# Nanobody variants against a Dothideomycetes nitroreductase domain-containing protein

Target sequence: MMAYTTPFLDAVAKRRSVYTLTNTSPVSQTRITEIVHEALKYCPTPFNVRSNRCIILYGAEHTALWTHTEEIMPSCAPKDLFNLLVPRIGIFKRAYGTVLFFDDPTTVSNLPDMFKPVFKEFANVHEPASGMLQFVVWTALEAEGLGCNLQHYQPHILPWIRKKYNVPESWTLEAQLVFGEMTEGPGDEPERTYLEESLKVFGGNDATGSS

Starting nanobody (VHH) sequence: EVQLLESGGGLVQPGGSLRLSCAASGFSVYNNDMSWVRQAPGKGPEWVSGILQGSDVTYYADSVQGRFTISRDNSKNTLYLQMNSLRAEDTAVYYCARIRDFDGPNVPIETLIASRGQGTLVTVSS

A model of the two together, with the target as the first chain:
Amino acid sequence: MMAYTTPFLDAVAKRRSVYTLTNTSPVSQTRITEIVHEALKYCPTPFNVRSNRCIILYGAEHTALWTHTEEIMPSCAPKDLFNLLVPRIGIFKRAYGTVLFFDDPTTVSNLPDMFKPVFKEFANVHEPASGMLQFVVWTALEAEGLGCNLQHYQPHILPWIRKKYNVPESWTLEAQLVFGEMTEGPGDEPERTYLEESLKVFGGNDATGSS
Amino acid sequence: EVQLLESGGGLVQPGGSLRLSCAASGFSVYNNDMSWVRQAPGKGPEWVSGILQGSDVTYYADSVQGRFTISRDNSKNTLYLQMNSLRAEDTAVYYCARIRDFDGPNVPIETLIASRGQGTLVTVSS
């Protein structure tokens, strides 16, 4: 635990996966949309290719997504796991909305030709960029009083999403953030210790035995 | 500290009933996805039944549907499994488990178990 915190680090520390959600929101759809738009505007992408794409689903569109997901589980889940998954999809279905996160890998075509081979050699840089956006949106929505949880039902849901919302075939679906008003807070806090091997520091100035 | 202590196992004849209990400490059974998982000798773990965090929604493996009932008593922080119409194939060690968050349809059940107790043996002998 830090000796002190900032508003941003406090929001980071408070962000949790929350599943006890309703189909209501203490935050307007206009405000939620603004948050996602601001995150898209400011979150970095390599070479500023701006590869992140989002779709926000509210109301009947949100319900339709998770109804479809529920319907396809018999064809894509192990039989004994299916009975665990369906009630959890019901939780998502009863929430307020979903943010869909996509990456458009064709944005590399916007680079000057001289940089394309370098960018291709670091081909997985789009995934970290999507991860930064996902974290910012999640944290920002929860800082506004929503609860959220992050899901990865791709590739199974992607064909339906692509058809229903005319999503370009080039886009890859990276995650689904389900959100709504909480009826209960998050579950018990997980272990919050860090592993010593997770951070090493070189080249720093030592405290001279006096601090 | 998280602890899960199962009890109520024993020897029962086919067609009989048992009620398993799981006393939890260090976390809330209401605020976590709770399940019963069983392991027969020489087999991997098999998920049996669950109850969703923050709700009364229960669900069951096909093999036990209609025979087993999961419940909890939040005031005692205790999870239960009522097992009726027991069969020889129900013979196993039964574990009370807290289930990890998971985010997709294709994961091994053993990777989903965040914590569990030492188990209670149920033997159904013909």

The site includes the target's helical stretch from Asn83 to Arg88, its segment from Gln151 to Tyr153, and its loops around Tyr19 and from Glu184 to Asp188. All structures and outcomes here are computed predictions, with no experimental check.

Residues belong to the nanobody unless marked as the target's, and numbering is sequential along each chain. Each candidate is made from, and compared with, the best design so far, called the template.

## Candidate 1: p.Tyr59Leu

What happens when leucine replaces this CDR2 tyrosine?

Result: The change is predicted to be very harmful. Tyr59 rests against target Asn83, Leu84 and Pro87, a surface its broad ring may cover better than leucine can. The candidate cannot be placed reliably, so its contacts are unknown.

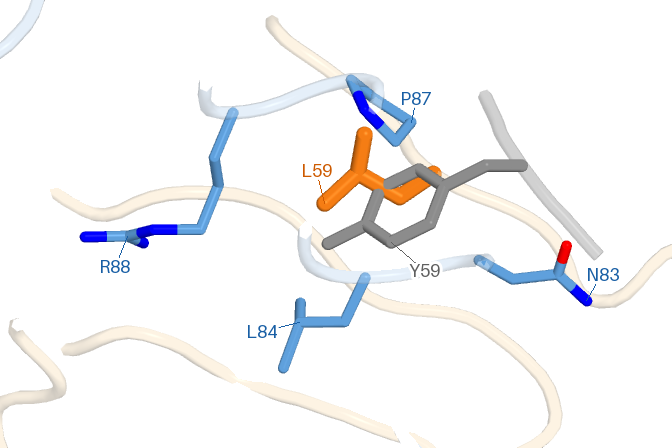
The p.Tyr59Leu change, with the old side chain gray, the new one orange, and target Asn83, Leu84, Pro87 and Arg88 blue. Throughout, dashed lines are the polar contacts of just the one model drawn; the text goes by what most predictions agree on, which may be fewer bonds.

## Candidate 2: p.Phe27Asn

How does a small amide compare with this CDR1 ring?

Result: It is expected to hurt. Phe27 lies against target Asp188 and might also support the shape of CDR1, but the new complex is too uncertain to show what is lost.

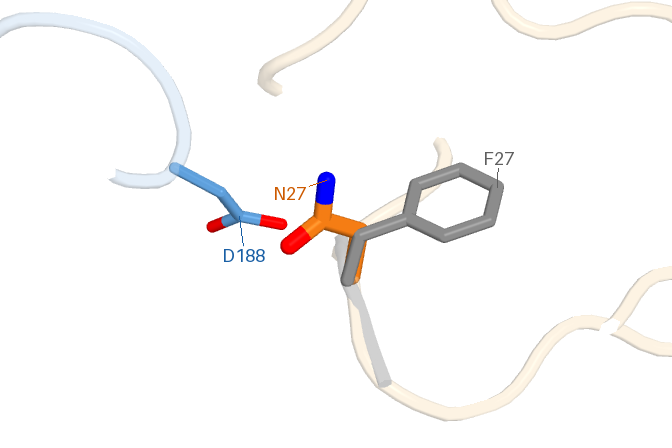
The p.Phe27Asn variant overlaid on the template's pose, beside target Asp188.

## Candidate 3: p.Leu52Tyr and p.Asp101Tyr

What do new tyrosines in CDR2 and CDR3 do?

Result: Together they are predicted to diminish binding. Leu52 contacts target Pro87, Arg88 and Ile91, while Asp101 meets target Tyr19. The larger rings may crowd these spots, though no dependable pose emerges and neither change can be singled out.

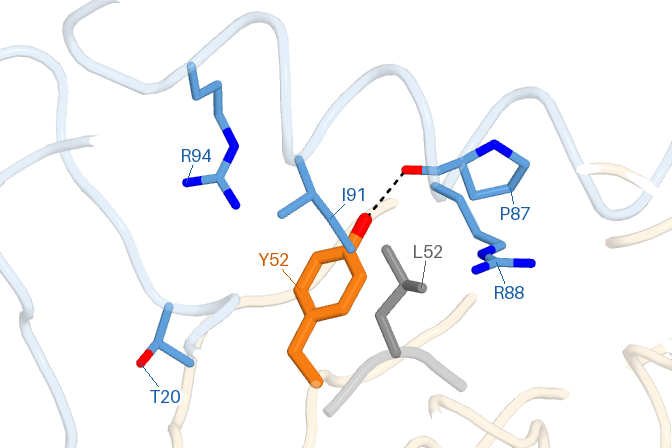
The p.Leu52Tyr change near target Thr20, Pro87, Arg88, Ile91 and Arg94.

## Candidate 4: p.Tyr59Asn and p.Phe102Arg

What if rings in CDR2 and CDR3 become polar side chains?

Result: The pair is predicted to be harmful. Both rings lie along the target helix, Phe102 against its Leu84, Leu85 and Arg88. Hydrophobic contact may be lost, or Arg102 may repel target Arg88, but the new geometry is unresolved.

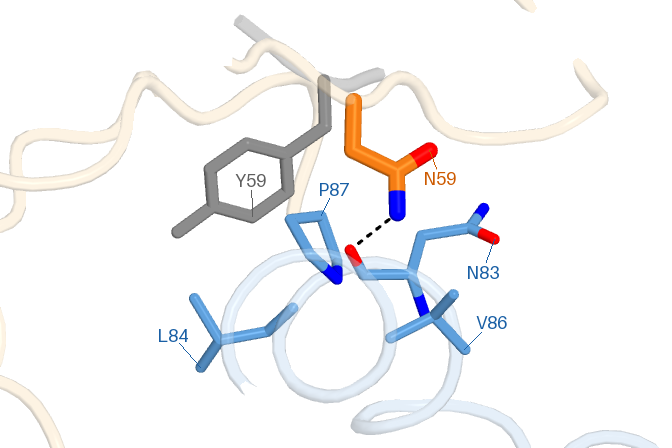
The p.Tyr59Asn change with target Asn83, Leu84, Val86 and Pro87.

## Candidate 5: p.Asp101Gln and p.Phe102Thr

How do two neutral, polar residues fare in CDR3?

Result: They are expected to hurt. The acid beside target Tyr19 and the ring against the target helix disappear together. Either loss could matter, and the replacements have no trustworthy placement.

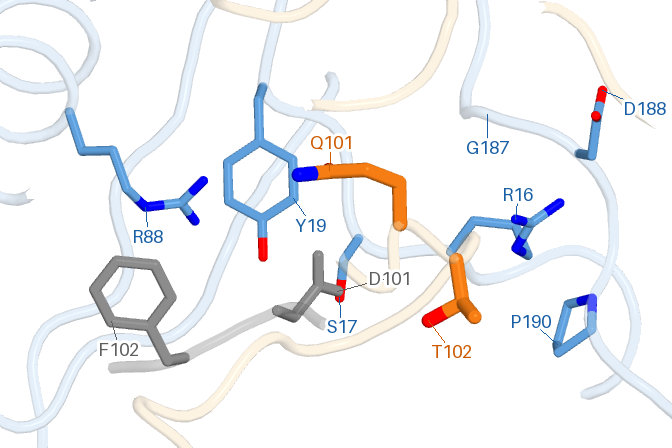
The p.Asp101Gln and p.Phe102Thr variant overlaid on the template's pose, near target Ser17, Tyr19, Arg88 and Asp188.

## Candidate 6: p.Phe102Trp

What does a larger ring do at this CDR3 position?

Result: Tryptophan is predicted to diminish binding. The space among target Leu84, Leu85 and Arg88 may fit phenylalanine more closely, although where tryptophan would sit is unclear. The starting design remains the template.

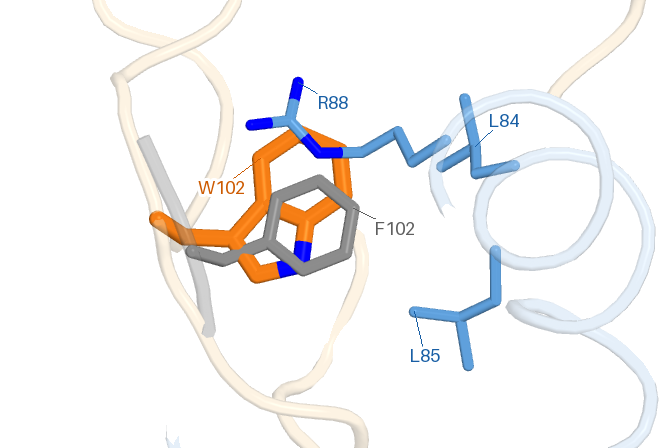
The p.Phe102Trp change among target Leu84, Leu85 and Arg88.

## Candidate 7: p.Leu52Ser and p.Asp103Ser

What follows from placing serines in CDR2 and CDR3?

Result: The pair is predicted to boost binding greatly, and both changes enter the template. Ser52 only grazes target Pro87 and Ile91, giving up leucine's contact with target Arg88. Ser103 keeps aspartate's packing against target Gln151 and its hydrogen bonds to target His152.

Elsewhere, salt bridges form from Asp101 to target Arg88 and from Asp62 to target Lys79, while Trp47 trades target Asn83 for Asp80. Less bulk at position 52 may let the nanobody settle, or a neutral residue at 103 may be easier to bury; their contributions cannot be separated.

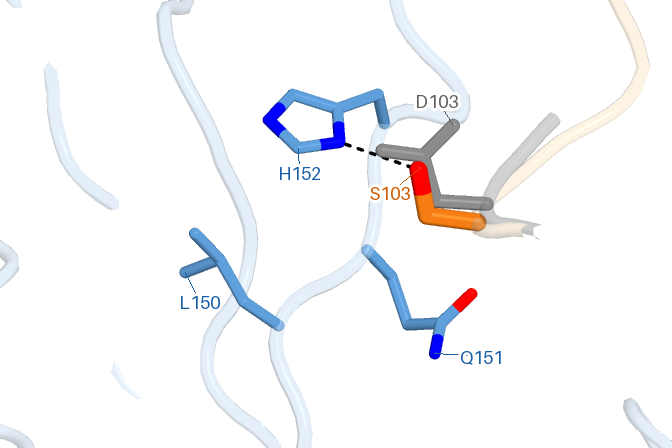
The p.Asp103Ser change beside target Leu150, Gln151 and His152.

## Candidate 8: p.Pro108Thr

How does threonine compare with this CDR3 proline?

Result: It is expected to help and is carried forward. Pro108 has no consistent target contact, and Thr108 merely brushes target Leu81, so the benefit may come from freeing the loop's backbone. Asn31 gains a backbone hydrogen bond with target Asp188, and Trp47 moves from target Asp80 to Leu81 and Asn83. Tyr30 loosens from target Glu184, and Asp33 loses its salt bridge to target Arg88.

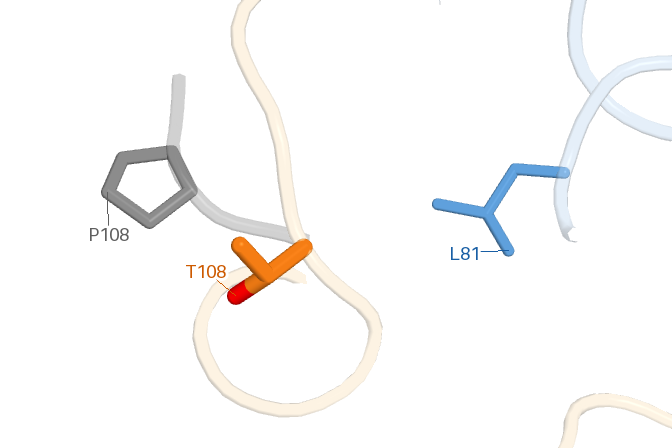
The p.Pro108Thr change next to target Leu81.

## Candidate 9: p.Ile99Leu

Does side-chain branching matter at this CDR3 position?

Result: The swap is predicted to be harmless but offers no gain, so the template stands. Ile99 makes no lasting target contact and Leu99 only skims target Leu84, suggesting a minor interface role.

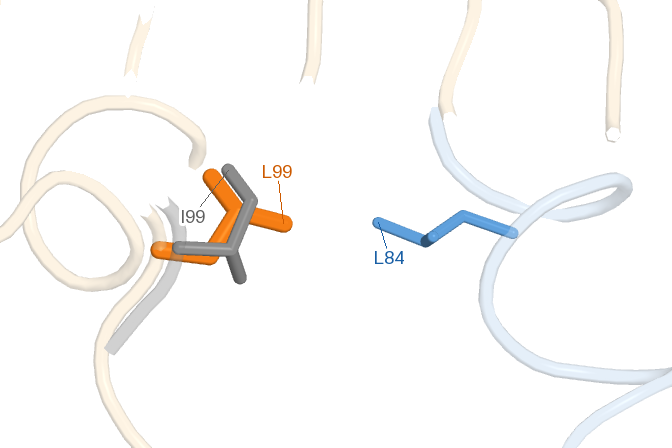
The p.Ile99Leu change near target Leu84.

## Candidate 10: p.Ser28Thr and p.Tyr30Arg

What do an extra methyl and a positive charge do in CDR1?

Result: They are expected neither to help nor to hurt, and are not kept. Thr28 preserves serine's backbone hydrogen bond to target Asp188. Arg30 turns a faint contact with target Glu184 into a salt bridge, whose value may be offset by the cost of shedding water.

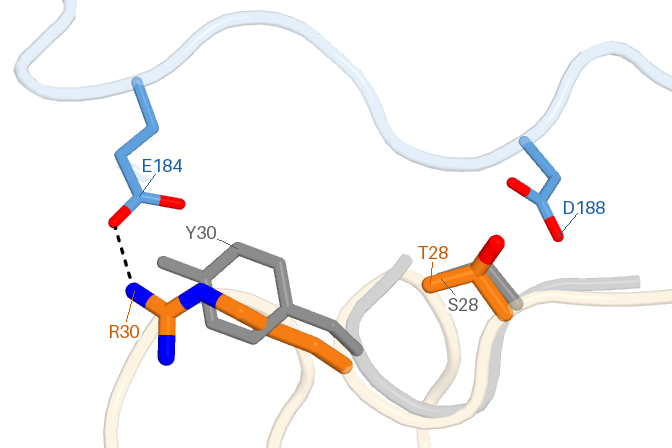
The p.Ser28Thr and p.Tyr30Arg changes with target Glu184 and Asp188.

## Candidate 11: p.Ser103Tyr

What if this CDR3 serine becomes aromatic?

Result: Tyrosine is predicted to diminish binding sharply. It reaches target Leu85 and Tyr153 but abandons serine's contacts with target Gln151 and His152. The nanobody shifts, perhaps to accommodate the ring, losing hydrogen bonds from Asn31 to target Asp188 and from Asp101 to target Ser17.

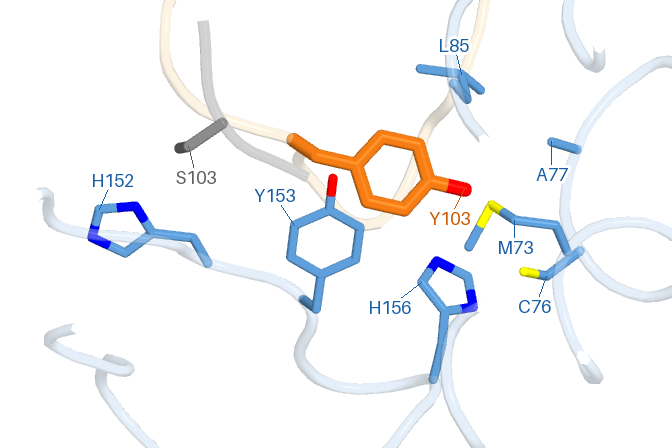
The p.Ser103Tyr change amid target Met73, Leu85, His152, Tyr153 and His156.

## Candidate 12: p.Tyr30Phe

Does the hydroxyl on this CDR1 ring matter?

Result: Its removal is predicted to be harmless, without benefit, and the template keeps tyrosine. The contact with target Glu184 vanishes but is probably too light to count for much. Gln53 picks up target Gly187.

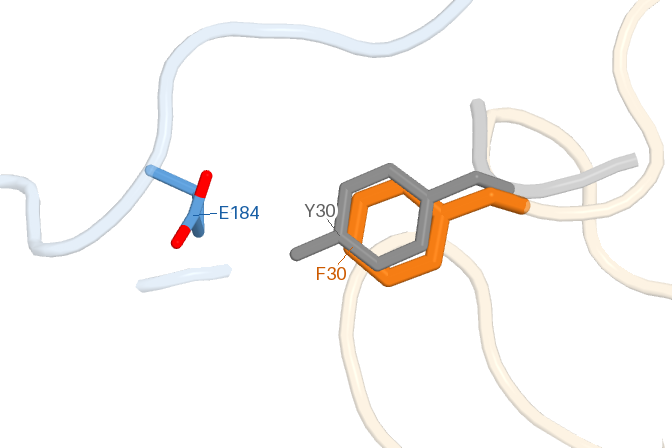
The p.Tyr30Phe change beside target Glu184.

## Candidate 13: p.Ser103Arg

How does a long, positive side chain fare here in CDR3?

Result: It is expected to hurt badly. Arg103 still touches target His152 but lacks serine's hydrogen bond to it and the contact with target Gln151. The nanobody moves, and Asn31 lets go of target Asp188. As with tyrosine, size is a plausible cause.

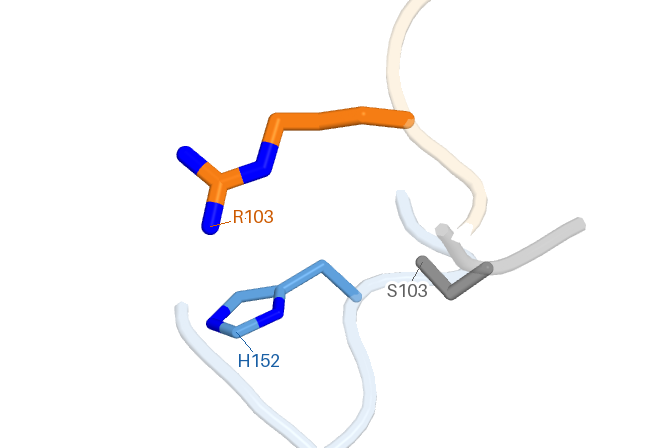
The p.Ser103Arg change near target His152, with the template overlaid on the new pose.

## Candidate 14: p.Tyr59Asp and p.Gly104His

What comes of an acid in CDR2 and a histidine in CDR3?

Result: This combination is predicted to be very harmful. Asp59 retains tyrosine's contact with target Pro87. His104 presses against target His152, where glycine lightly skirts target residues 151 to 153. Hydrogen bonds to target Asp188 and Ser17 are lost elsewhere. The missing ring, the added bulk or both could be responsible.

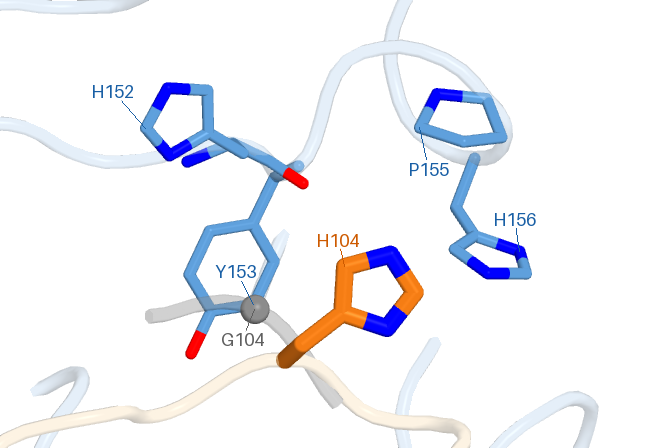
The p.Gly104His change with target His152, Tyr153, Pro155 and His156.

## Candidate 15: p.Gly54Gln

What happens when this CDR2 glycine acquires a polar side chain?

Result: Glutamine is predicted to be helpful and joins the template. Gly54 hardly reaches target Thr20 and Glu184, whereas Gln54 rests against both and hydrogen bonds to the backbone of target Gly185. Its length and amide tip probably suit this gap. Tyr30 also regains its packing on target Glu184, and Asp33 its salt bridge to target Arg88.

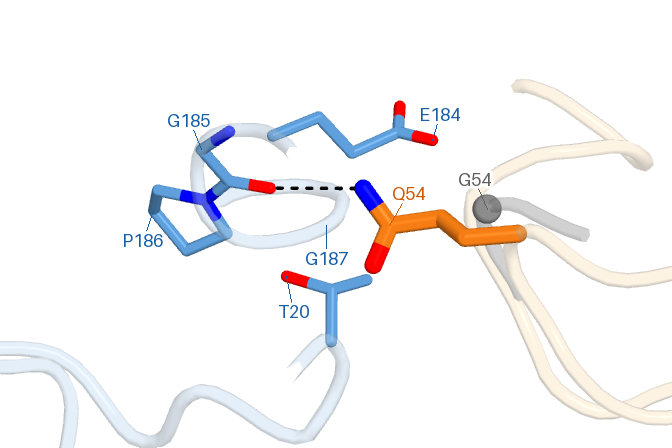
The p.Gly54Gln change beside target Thr20 and Glu184 through Gly187.

## Candidate 16: p.Gln53Leu

How does a hydrophobic residue fare next door in CDR2?

Result: It is predicted to be neutral and is not adopted. Gln53 grazes target Tyr19 and Gly187. Leu53 sits more fully against target Tyr19, and Gln54 gains a hydrogen bond to the backbone of target Pro186. The contacts do not explain why no benefit follows.

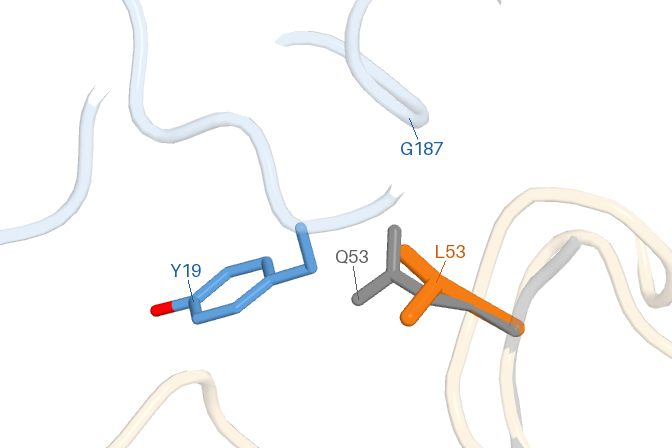
The p.Gln53Leu change near target Tyr19 and Gly187.

## The best design

The last template carries p.Leu52Ser, p.Gly54Gln, p.Asp103Ser and p.Pro108Thr. It is predicted to be far better than the start, and its interface is modelled with confidence.

Final sequence: EVQLLESGGGLVQPGGSLRLSCAASGFSVYNNDMSWVRQAPGKGPEWVSGISQQSDVTYYADSVQGRFTISRDNSKNTLYLQMNSLRAEDTAVYYCARIRDFSGPNVTIETLIASRGQGTLVTVSS

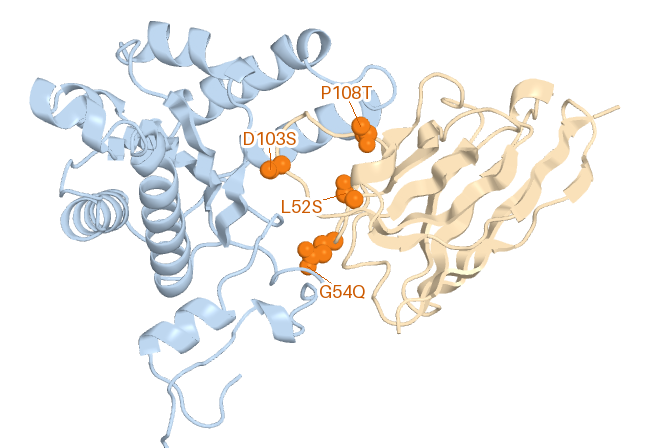
The final complex, with the target pale blue, the nanobody pale orange and side chains that differ from the start as orange spheres.

## What this target wants

The predictions favor hydrophobic cover for target Leu81, Leu84, Leu85 and Pro87. Tyr59 and Phe102 outperform their single replacements there, supported by the untested Trp47, Val107, Ile109 and Leu112. Nearby, Pro105 nestles among target Met73, Tyr153 and His156.

Polar contacts surround this patch in the model. Asp33 and Asp101 pair with target Arg88, while Ser28, Asn31 and Asn32 hydrogen bond to target Asp188. The favored choices are a small hydrogen-bonding residue at 103, glutamine at 54 and threonine over proline at 108. Serine at 52 is supported only alongside Ser103.

The predictions argue most clearly against bulk at 103 and giving up Tyr59, and also for keeping Phe27 and Phe102. Positions 28, 30, 53 and 99 tolerate the changes tried, but added contacts there bring no expected gain.